# Side chains at a nanobody's interface with ClpS

The target is the bacterial ATP-dependent Clp protease adaptor ClpS.

Target sequence: MSSDSPTSTVKPPDIKPEVAPPATNILPPFHVILHNDDVNDFGYVVMSLISVTPVREKHAVQITQVAHARGRSLVMTTHKERAELYRDRLRSRHLTATIEPAL

Starting nanobody, numbered sequentially along the chain: QVQLVETGGGLVQAGGSLRLSCATSGFIDNVFFKGWYRQAPGKERELVASIFSAGSLFYADSVKGRFTISRDNAKNTISLEMNSLKPDDTAVYYCNIVDRSNPGGTNWGQGTQVTVSS

Structure prediction before any mutation:
Amino acid sequence: MSSDSPTSTVKPPDIKPEVAPPATNILPPFHVILHNDDVNDFGYVVMSLISVTPVREKHAVQITQVAHARGRSLVMTTHKERAELYRDRLRSRHLTATIEPAL
Amino acid sequence: QVQLVETGGGLVQAGGSLRLSCATSGFIDNVFFKGWYRQAPGKERELVASIFSAGSLFYADSVKGRFTISRDNAKNTISLEMNSLKPDDTAVYYCNIVDRSNPGGTNWGQGTQVTVSS
Repeated sequence: MSSDSPTSTVKPPDIKPEVAPPATNILPPFHVILHNDDVNDFGYVVMSLISVTPVREKHAVQITQVAHARGRSLVMTTHKERAELYRDRLRSRHLTATIEPAL
Repeated sequence: QVQLVETGGGLVQAGGSLRLSCATSGFIDNVFFKGWYRQAPGKERELVASIFSAGSLFYADSVKGRFTISRDNAKNTISLEMNSLKPDDTAVYYCNIVDRSNPGGTNWGQGTQVTVSS
């Protein structure tokens, strides 16, 4: 029984020039951000959040409250394409929404 | 859209109490949100208290513990009980609703004046 077989079959690859890009190349998820505005009523903003996103009523109230108090509020963090979808849905309700990469 | 009539305002000394009422005209069976707002001279209209159809409540920090929103579905009214009133509470008070059937529409009434003297 040779002890060489298990060791030689488990050796990690030697190839450094073809090393996958660093972990920093992994695309980050995106934050969907609701910004305060002086145009839309509190109830309308909460209704819009629960109508066009998966956010539930209690959380939507908190998001709207934070946007009012601090100027901006995190709605959710998700993959880029879904973040773009929800940003666009919120904009279709005449709300001010943006996305930004999460770290 | 629904017509809204606010009543119960008046002149009161600091530390006093008032109870505001909001009557809605017509039949409403798809209301999502009911709220009380106020607007002082030179300031923007601000939400002070609200109740949502699923029962969530909101109060502005400036009125927590002093104001209580309530509803009477049988009478189709909402009320704002205001206690420990301060001069800074002086404003015109408005109610408003958001209807699930027409969520972009709002229909402000004339409001009711609340004046709190020191």

Every structure and effect on binding here is computed, not measured.

## The binder's CDR2 and CDR3

Problem: What is the predicted binding consequence of F52E+R100Y?

Solution: Decline. Neither this variant nor the starting design settles into a reliable pose, so contacts cannot explain it. The start remains the parent, the design on which the next step builds.

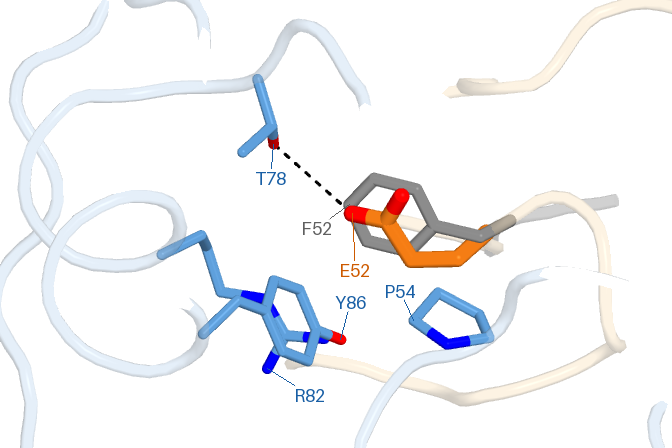
F52E near target Pro54, Thr78, Arg82 and Tyr86, with the old binder overlaid on the new pose (old side chain gray, new orange, target blue). Throughout, dashed lines are the polar contacts of just the one model drawn; a bond that most other predictions lack is treated as absent in the text.

Problem: How does S56T+V98K affect recognition of the target?

Solution: Predicted recognition improves greatly, and this becomes the parent. A well-defined pose appears. In CDR2, Thr56 makes backbone and side-chain hydrogen bonds with target Glu57 and rests against Glu57 and Val61. In CDR3, Lys98 forms a salt bridge with target Asp41 and lies along Gly43 and Met47. Each new residue thus finds an acidic partner, though we cannot divide the credit.

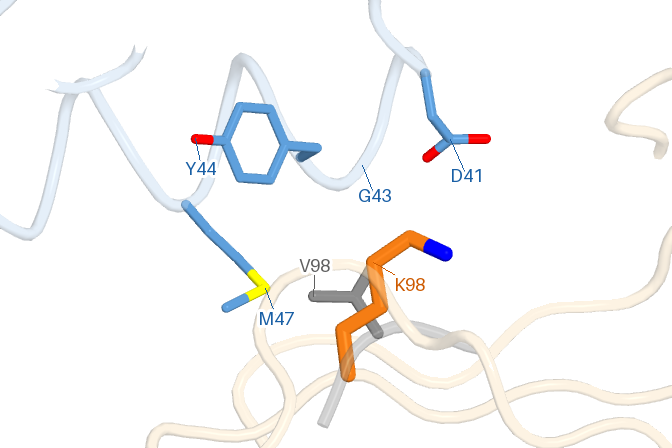
V98K beside target Asp41, Gly43, Tyr44 and Met47.

Problem: Would F33M+F58L be a gain or a loss for binding?

Solution: A predicted loss. Met33 in CDR1 still meets target Gly43, and Leu58 in CDR2 still meets Phe42 and Gln65. However, binder Phe52 loses target Phe42 and Gly43, and binder Gly55 loses its backbone hydrogen bond to Glu57. Despite new packing by binder Phe32 and Pro103, removing the rings may unsettle CDR2.

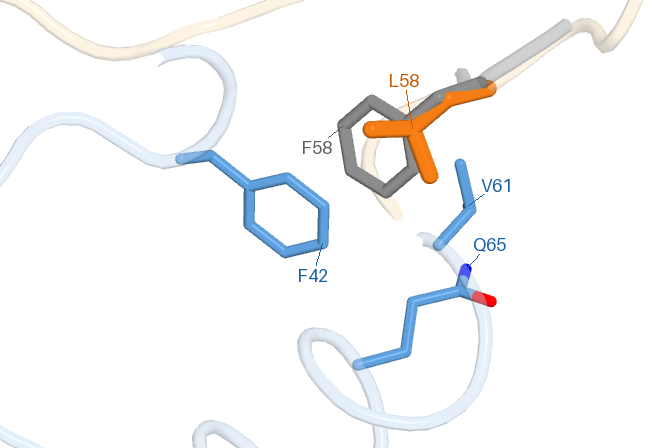
F58L beside target Phe42, Val61 and Gln65.

Problem: What verdict describes the modelled effect of G55D+G104D on binding?

Solution: Decline. Binder Gly55 hydrogen-bonds through its backbone to target Glu57, whereas Asp55 only grazes it, perhaps through charge repulsion or lost backbone freedom. Position 104 in CDR3 brushes target Tyr44 either way. Binder Ala54 stops packing against Glu57 and Lys98 against Met47, although Phe32 gains Val46 and Ile50.

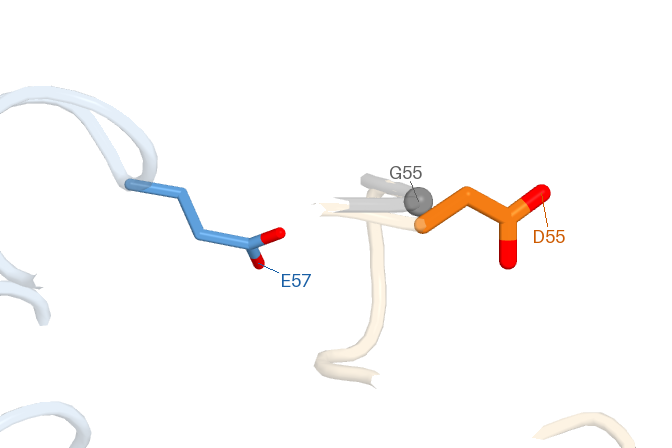
G55D beside target Glu57.

Problem: Can you help me understand what F52D+K98G does to recognition?

Solution: Predicted recognition suffers badly, and no dependable pose remains. In the parent, Phe52 covers target Phe42, Gly43, Val46, Glu57 and Val61, a largely nonpolar patch ill-suited to aspartate. Glycine, meanwhile, cannot supply Lys98's salt bridge to target Asp41. Either replacement could be responsible.

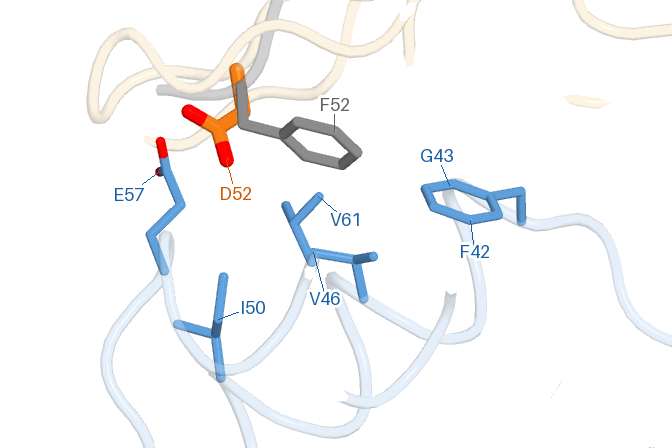
F52D overlaid on the parent's pose, near target Phe42, Gly43, Val46, Glu57 and Val61.

Problem: Is I28T+F58Y a gain or a loss for binding?

Solution: A predicted gain, giving a new parent. Position 28 in CDR1 has no lasting target contact before or after. Tyr58 keeps phenylalanine's contacts with target Phe42 and Gln65, while target Met47 trades contact with binder Lys98 for Pro103. A ring with a polar tip plausibly suits an aromatic and an amide neighbour, but no new hydrogen bond appears, and neither replacement is tested alone.

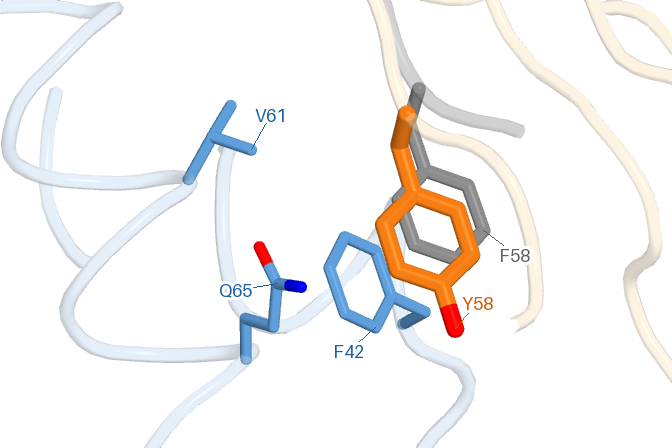
F58Y beside target Phe42, Val61 and Gln65.

## Around target Glu57, Val61 and Tyr44

Problem: What binding change is predicted for L57T+G104A?

Solution: None. Binder position 57 only skims target Val61, and position 104 only skims Tyr44, before and after. Binder Pro103 loses target Met47 without evident cost. We keep the parent.

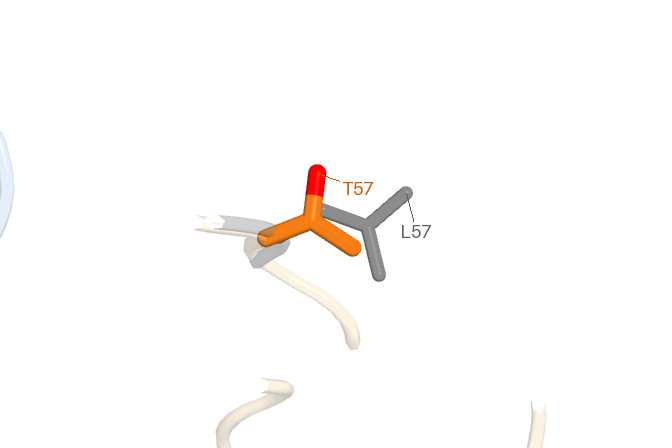
L57T, with no target residue near enough to draw.

Problem: What does T56V+G104S do to recognition?

Solution: Recognition is predicted to suffer. Valine has threonine's shape but lacks its hydroxyl. Val56 keeps the backbone bond and packing, even adding target Lys58, but loses the side-chain hydrogen bond to Glu57. That loss is the likelier cause, since Ser104, like glycine, hardly reaches target Tyr44.

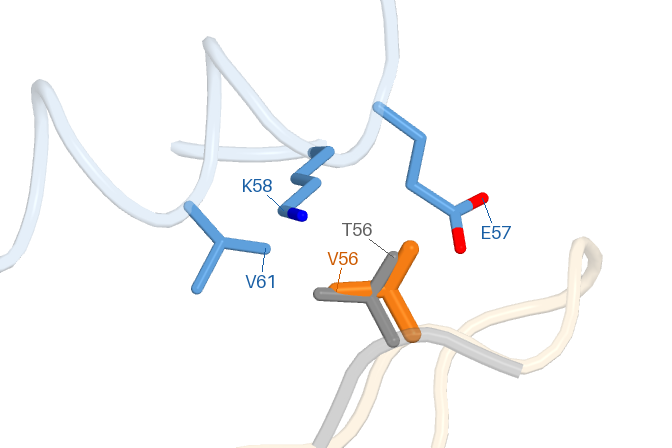
T56V beside target Glu57, Lys58 and Val61.

Problem: Would A54L+G104A bring a gain or a loss?

Solution: Neither, by prediction, so the parent stays. Leu54, like alanine, leans on target Glu57 and hydrogen-bonds to it through the backbone, which needs no particular side chain. Ala104 gives up only a faint contact with target Tyr44.

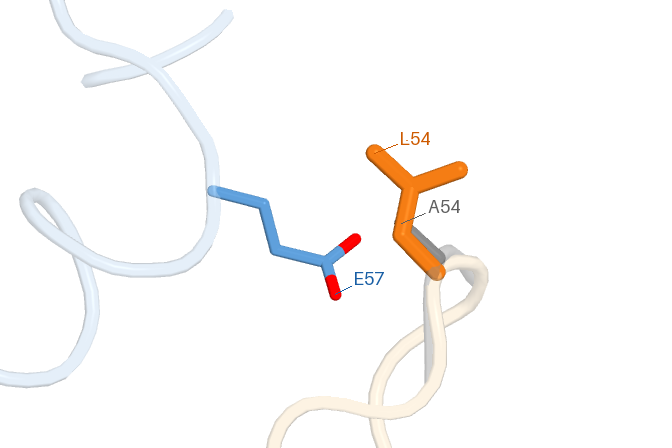
A54L beside target Glu57.

Problem: Can you sum up the computed binding change for A54L+R100P?

Solution: None. Leu54 again preserves the contacts with target Glu57. Position 100 in CDR3 has no persistent target contact as arginine or proline, which may be why so drastic a replacement is tolerated. The parent stands.

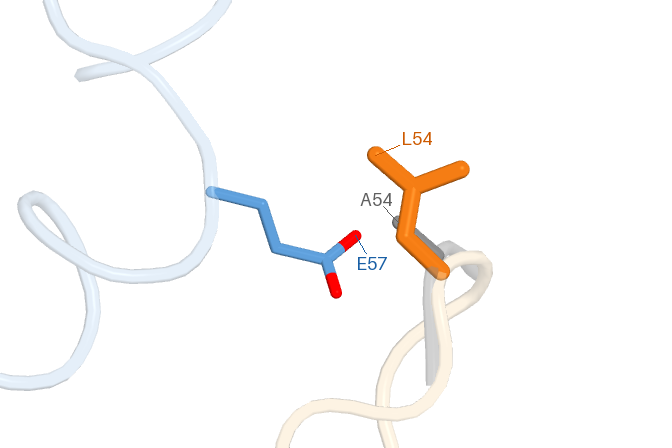
A54L, here from the pairing with R100P, beside target Glu57.

Problem: How well is the target recognised after L57T+R100P?

Solution: Predicted recognition looks essentially the same, and the parent is kept. Position 57 remains marginal to target Val61, and position 100 stays unengaged. Binder Ser53 loses its side-chain hydrogen bond to target Glu57, suggesting that this bond is dispensable.

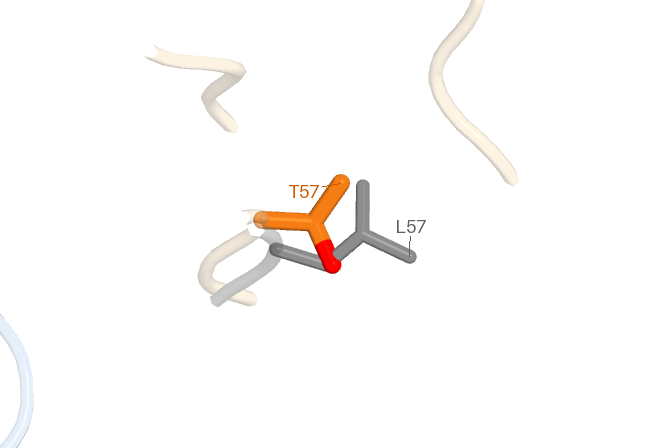
L57T, here from the pairing with R100P, with no target residue in drawing range.

Problem: Does binding gain or lose from V31I+G104A?

Solution: Neither is predicted, so neither replacement carries forward. Position 31 in CDR1 makes no stable contact as valine or isoleucine, and Ala104 brushes target Tyr44 as glycine does. The added carbons apparently find little to grip.

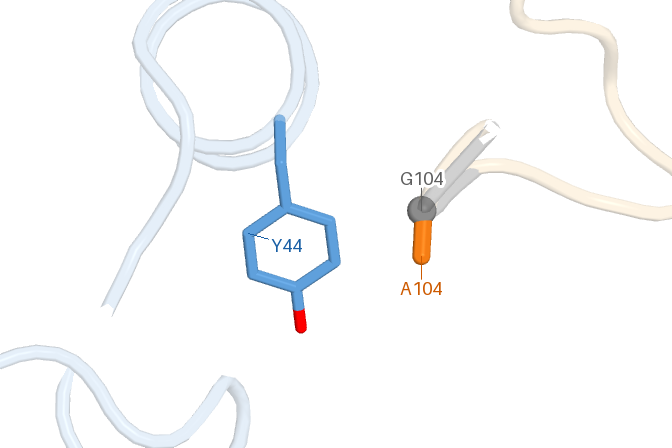
G104A beside target Tyr44.

## The target's helical face, from Phe42 to Val61

Problem: What, briefly, is the predicted consequence of F52K+T56P?

Solution: Steep decline. The pose becomes uncertain. Lysine brings charge to the nonpolar patch that binder Phe52 covers, and proline lacks both the hydroxyl and the backbone NH that Thr56 can offer target Glu57. Both are plausible causes.

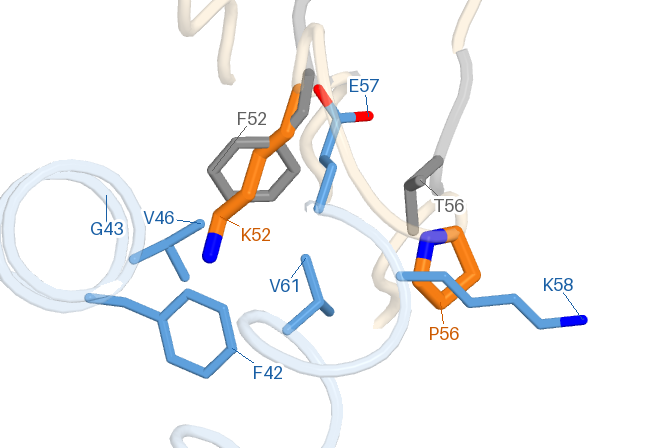
F52K+T56P overlaid on the parent's pose, near target Phe42, Val46, Glu57 and Val61.

Problem: I wonder, how does recognition respond to F52Y+T56L?

Solution: Predicted recognition suffers severely, again without a trustworthy pose. Tyrosine keeps the ring, but its hydroxyl may fit poorly around target Phe42, Val46 and Val61. Leucine adds bulk and removes the hydroxyl that bonds to target Glu57. Because they change together, we cannot say that Tyr52 alone would be harmful.

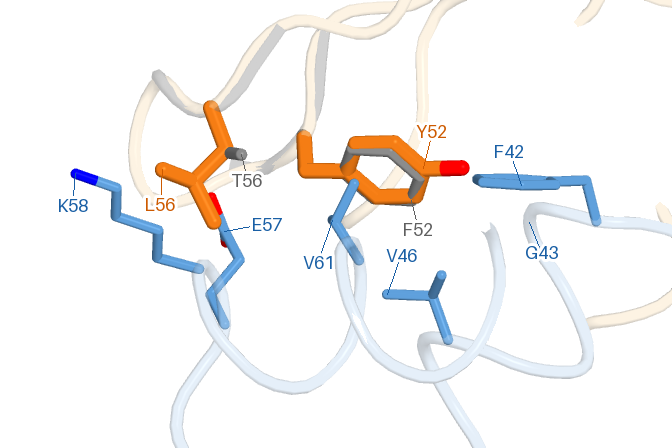
F52Y+T56L overlaid on the parent's pose, near target Phe42, Val46, Glu57 and Val61.

Problem: Would S53Y+P103M be a gain or a loss?

Solution: Neither, in the model, and the parent is unchanged. Tyr53 keeps serine's backbone bond to target Glu57 but not its side-chain bond, which again seems expendable. Met103 retains proline's packing on target Tyr44 and Met47 and also reaches Arg93, without net benefit.

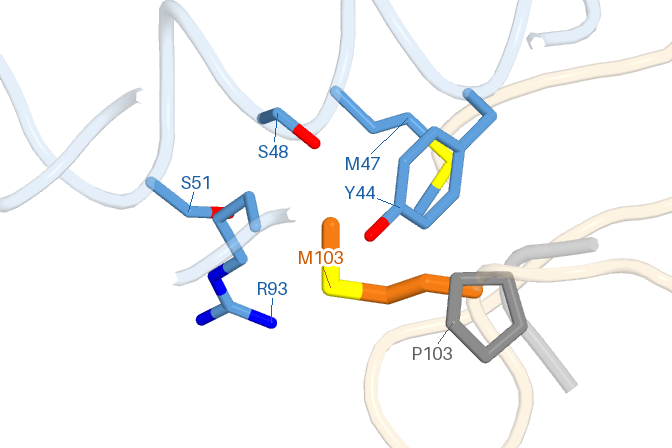
P103M beside target Tyr44, Met47 and Arg93.

Problem: How would you briefly describe the modelled effect of A54V+G55L on binding?

Solution: Sharp decline. Val54 keeps alanine's contacts with target Glu57, which Leu55 only grazes, as glycine does in this parent. Binder Pro103 loses target Met47, but that was tolerated earlier, so contacts explain little. Both variants lacking Gly55 fare worse, hinting that the loop needs its flexibility, though the branching of Val54 could also matter.

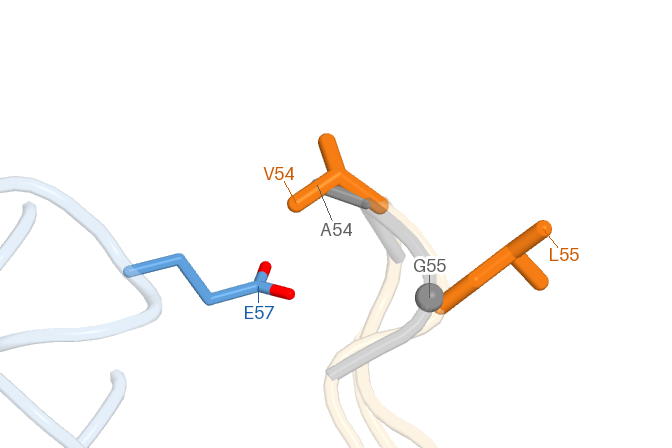
A54V+G55L beside target Glu57.

Problem: What happens to recognition with F32L+P103L?

Solution: Predicted recognition suffers greatly. Leu32 still touches target Met47, as phenylalanine does. Leu103 keeps target Tyr44 but loses Met47, and binder Lys98 no longer packs against Asp41. The missing ring or the branched Leu103 may shift CDR3, but this step cannot distinguish them.

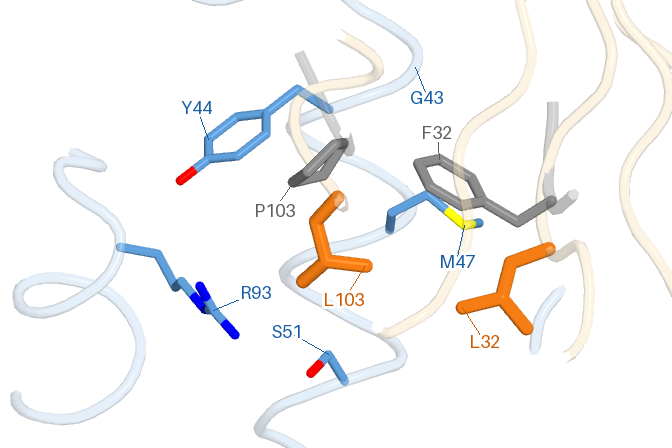
F32L+P103L near target Gly43, Tyr44, Met47 and Arg93.

## What ClpS wants from a binder

The best design carries I28T+S56T+F58Y+V98K. It has a confidently modelled interface and is predicted to bind far better than the start.

Final sequence: QVQLVETGGGLVQAGGSLRLSCATSGFTDNVFFKGWYRQAPGKERELVASIFSAGTLYYADSVKGRFTISRDNAKNTISLEMNSLKPDDTAVYYCNIKDRSNPGGTNWGQGTQVTVSS

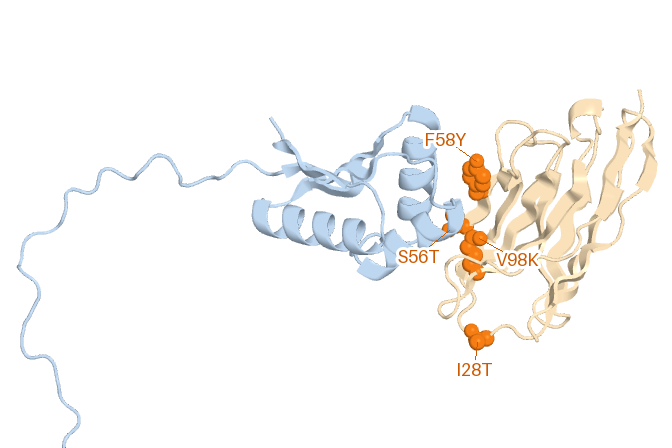
The final complex, target pale blue and binder pale orange, with side chains that differ from the start as orange spheres.

The predictions favor a nonpolar centre flanked by partners for two target acids. Binder Phe52 covers the patch around target Phe42, Val46 and Val61, while Tyr58 and framework Leu47 also meet Phe42. Target Glu57 takes backbone hydrogen bonds from binder residues 53, 54 and 56, and appears to prefer the small, branched, hydroxyl-bearing Thr56. Target Asp41 pairs with the positive Lys98 and hydrogen-bonds to framework Tyr37. Binder Phe32, Phe33 and Pro103 cover the stretch containing target Gly43, Tyr44 and Met47.

Binder positions 31, 53, 57 and 100 tolerate the replacements tried, as do leucine at 54, methionine at 103 and alanine at 104. With the caution that all replacements come in pairs, the predictions favor keeping Gly55 and avoiding charge at 52, loss of the hydroxyl at 56, loss of the charge at 98, and removal of the rings at 32, 33 and 58.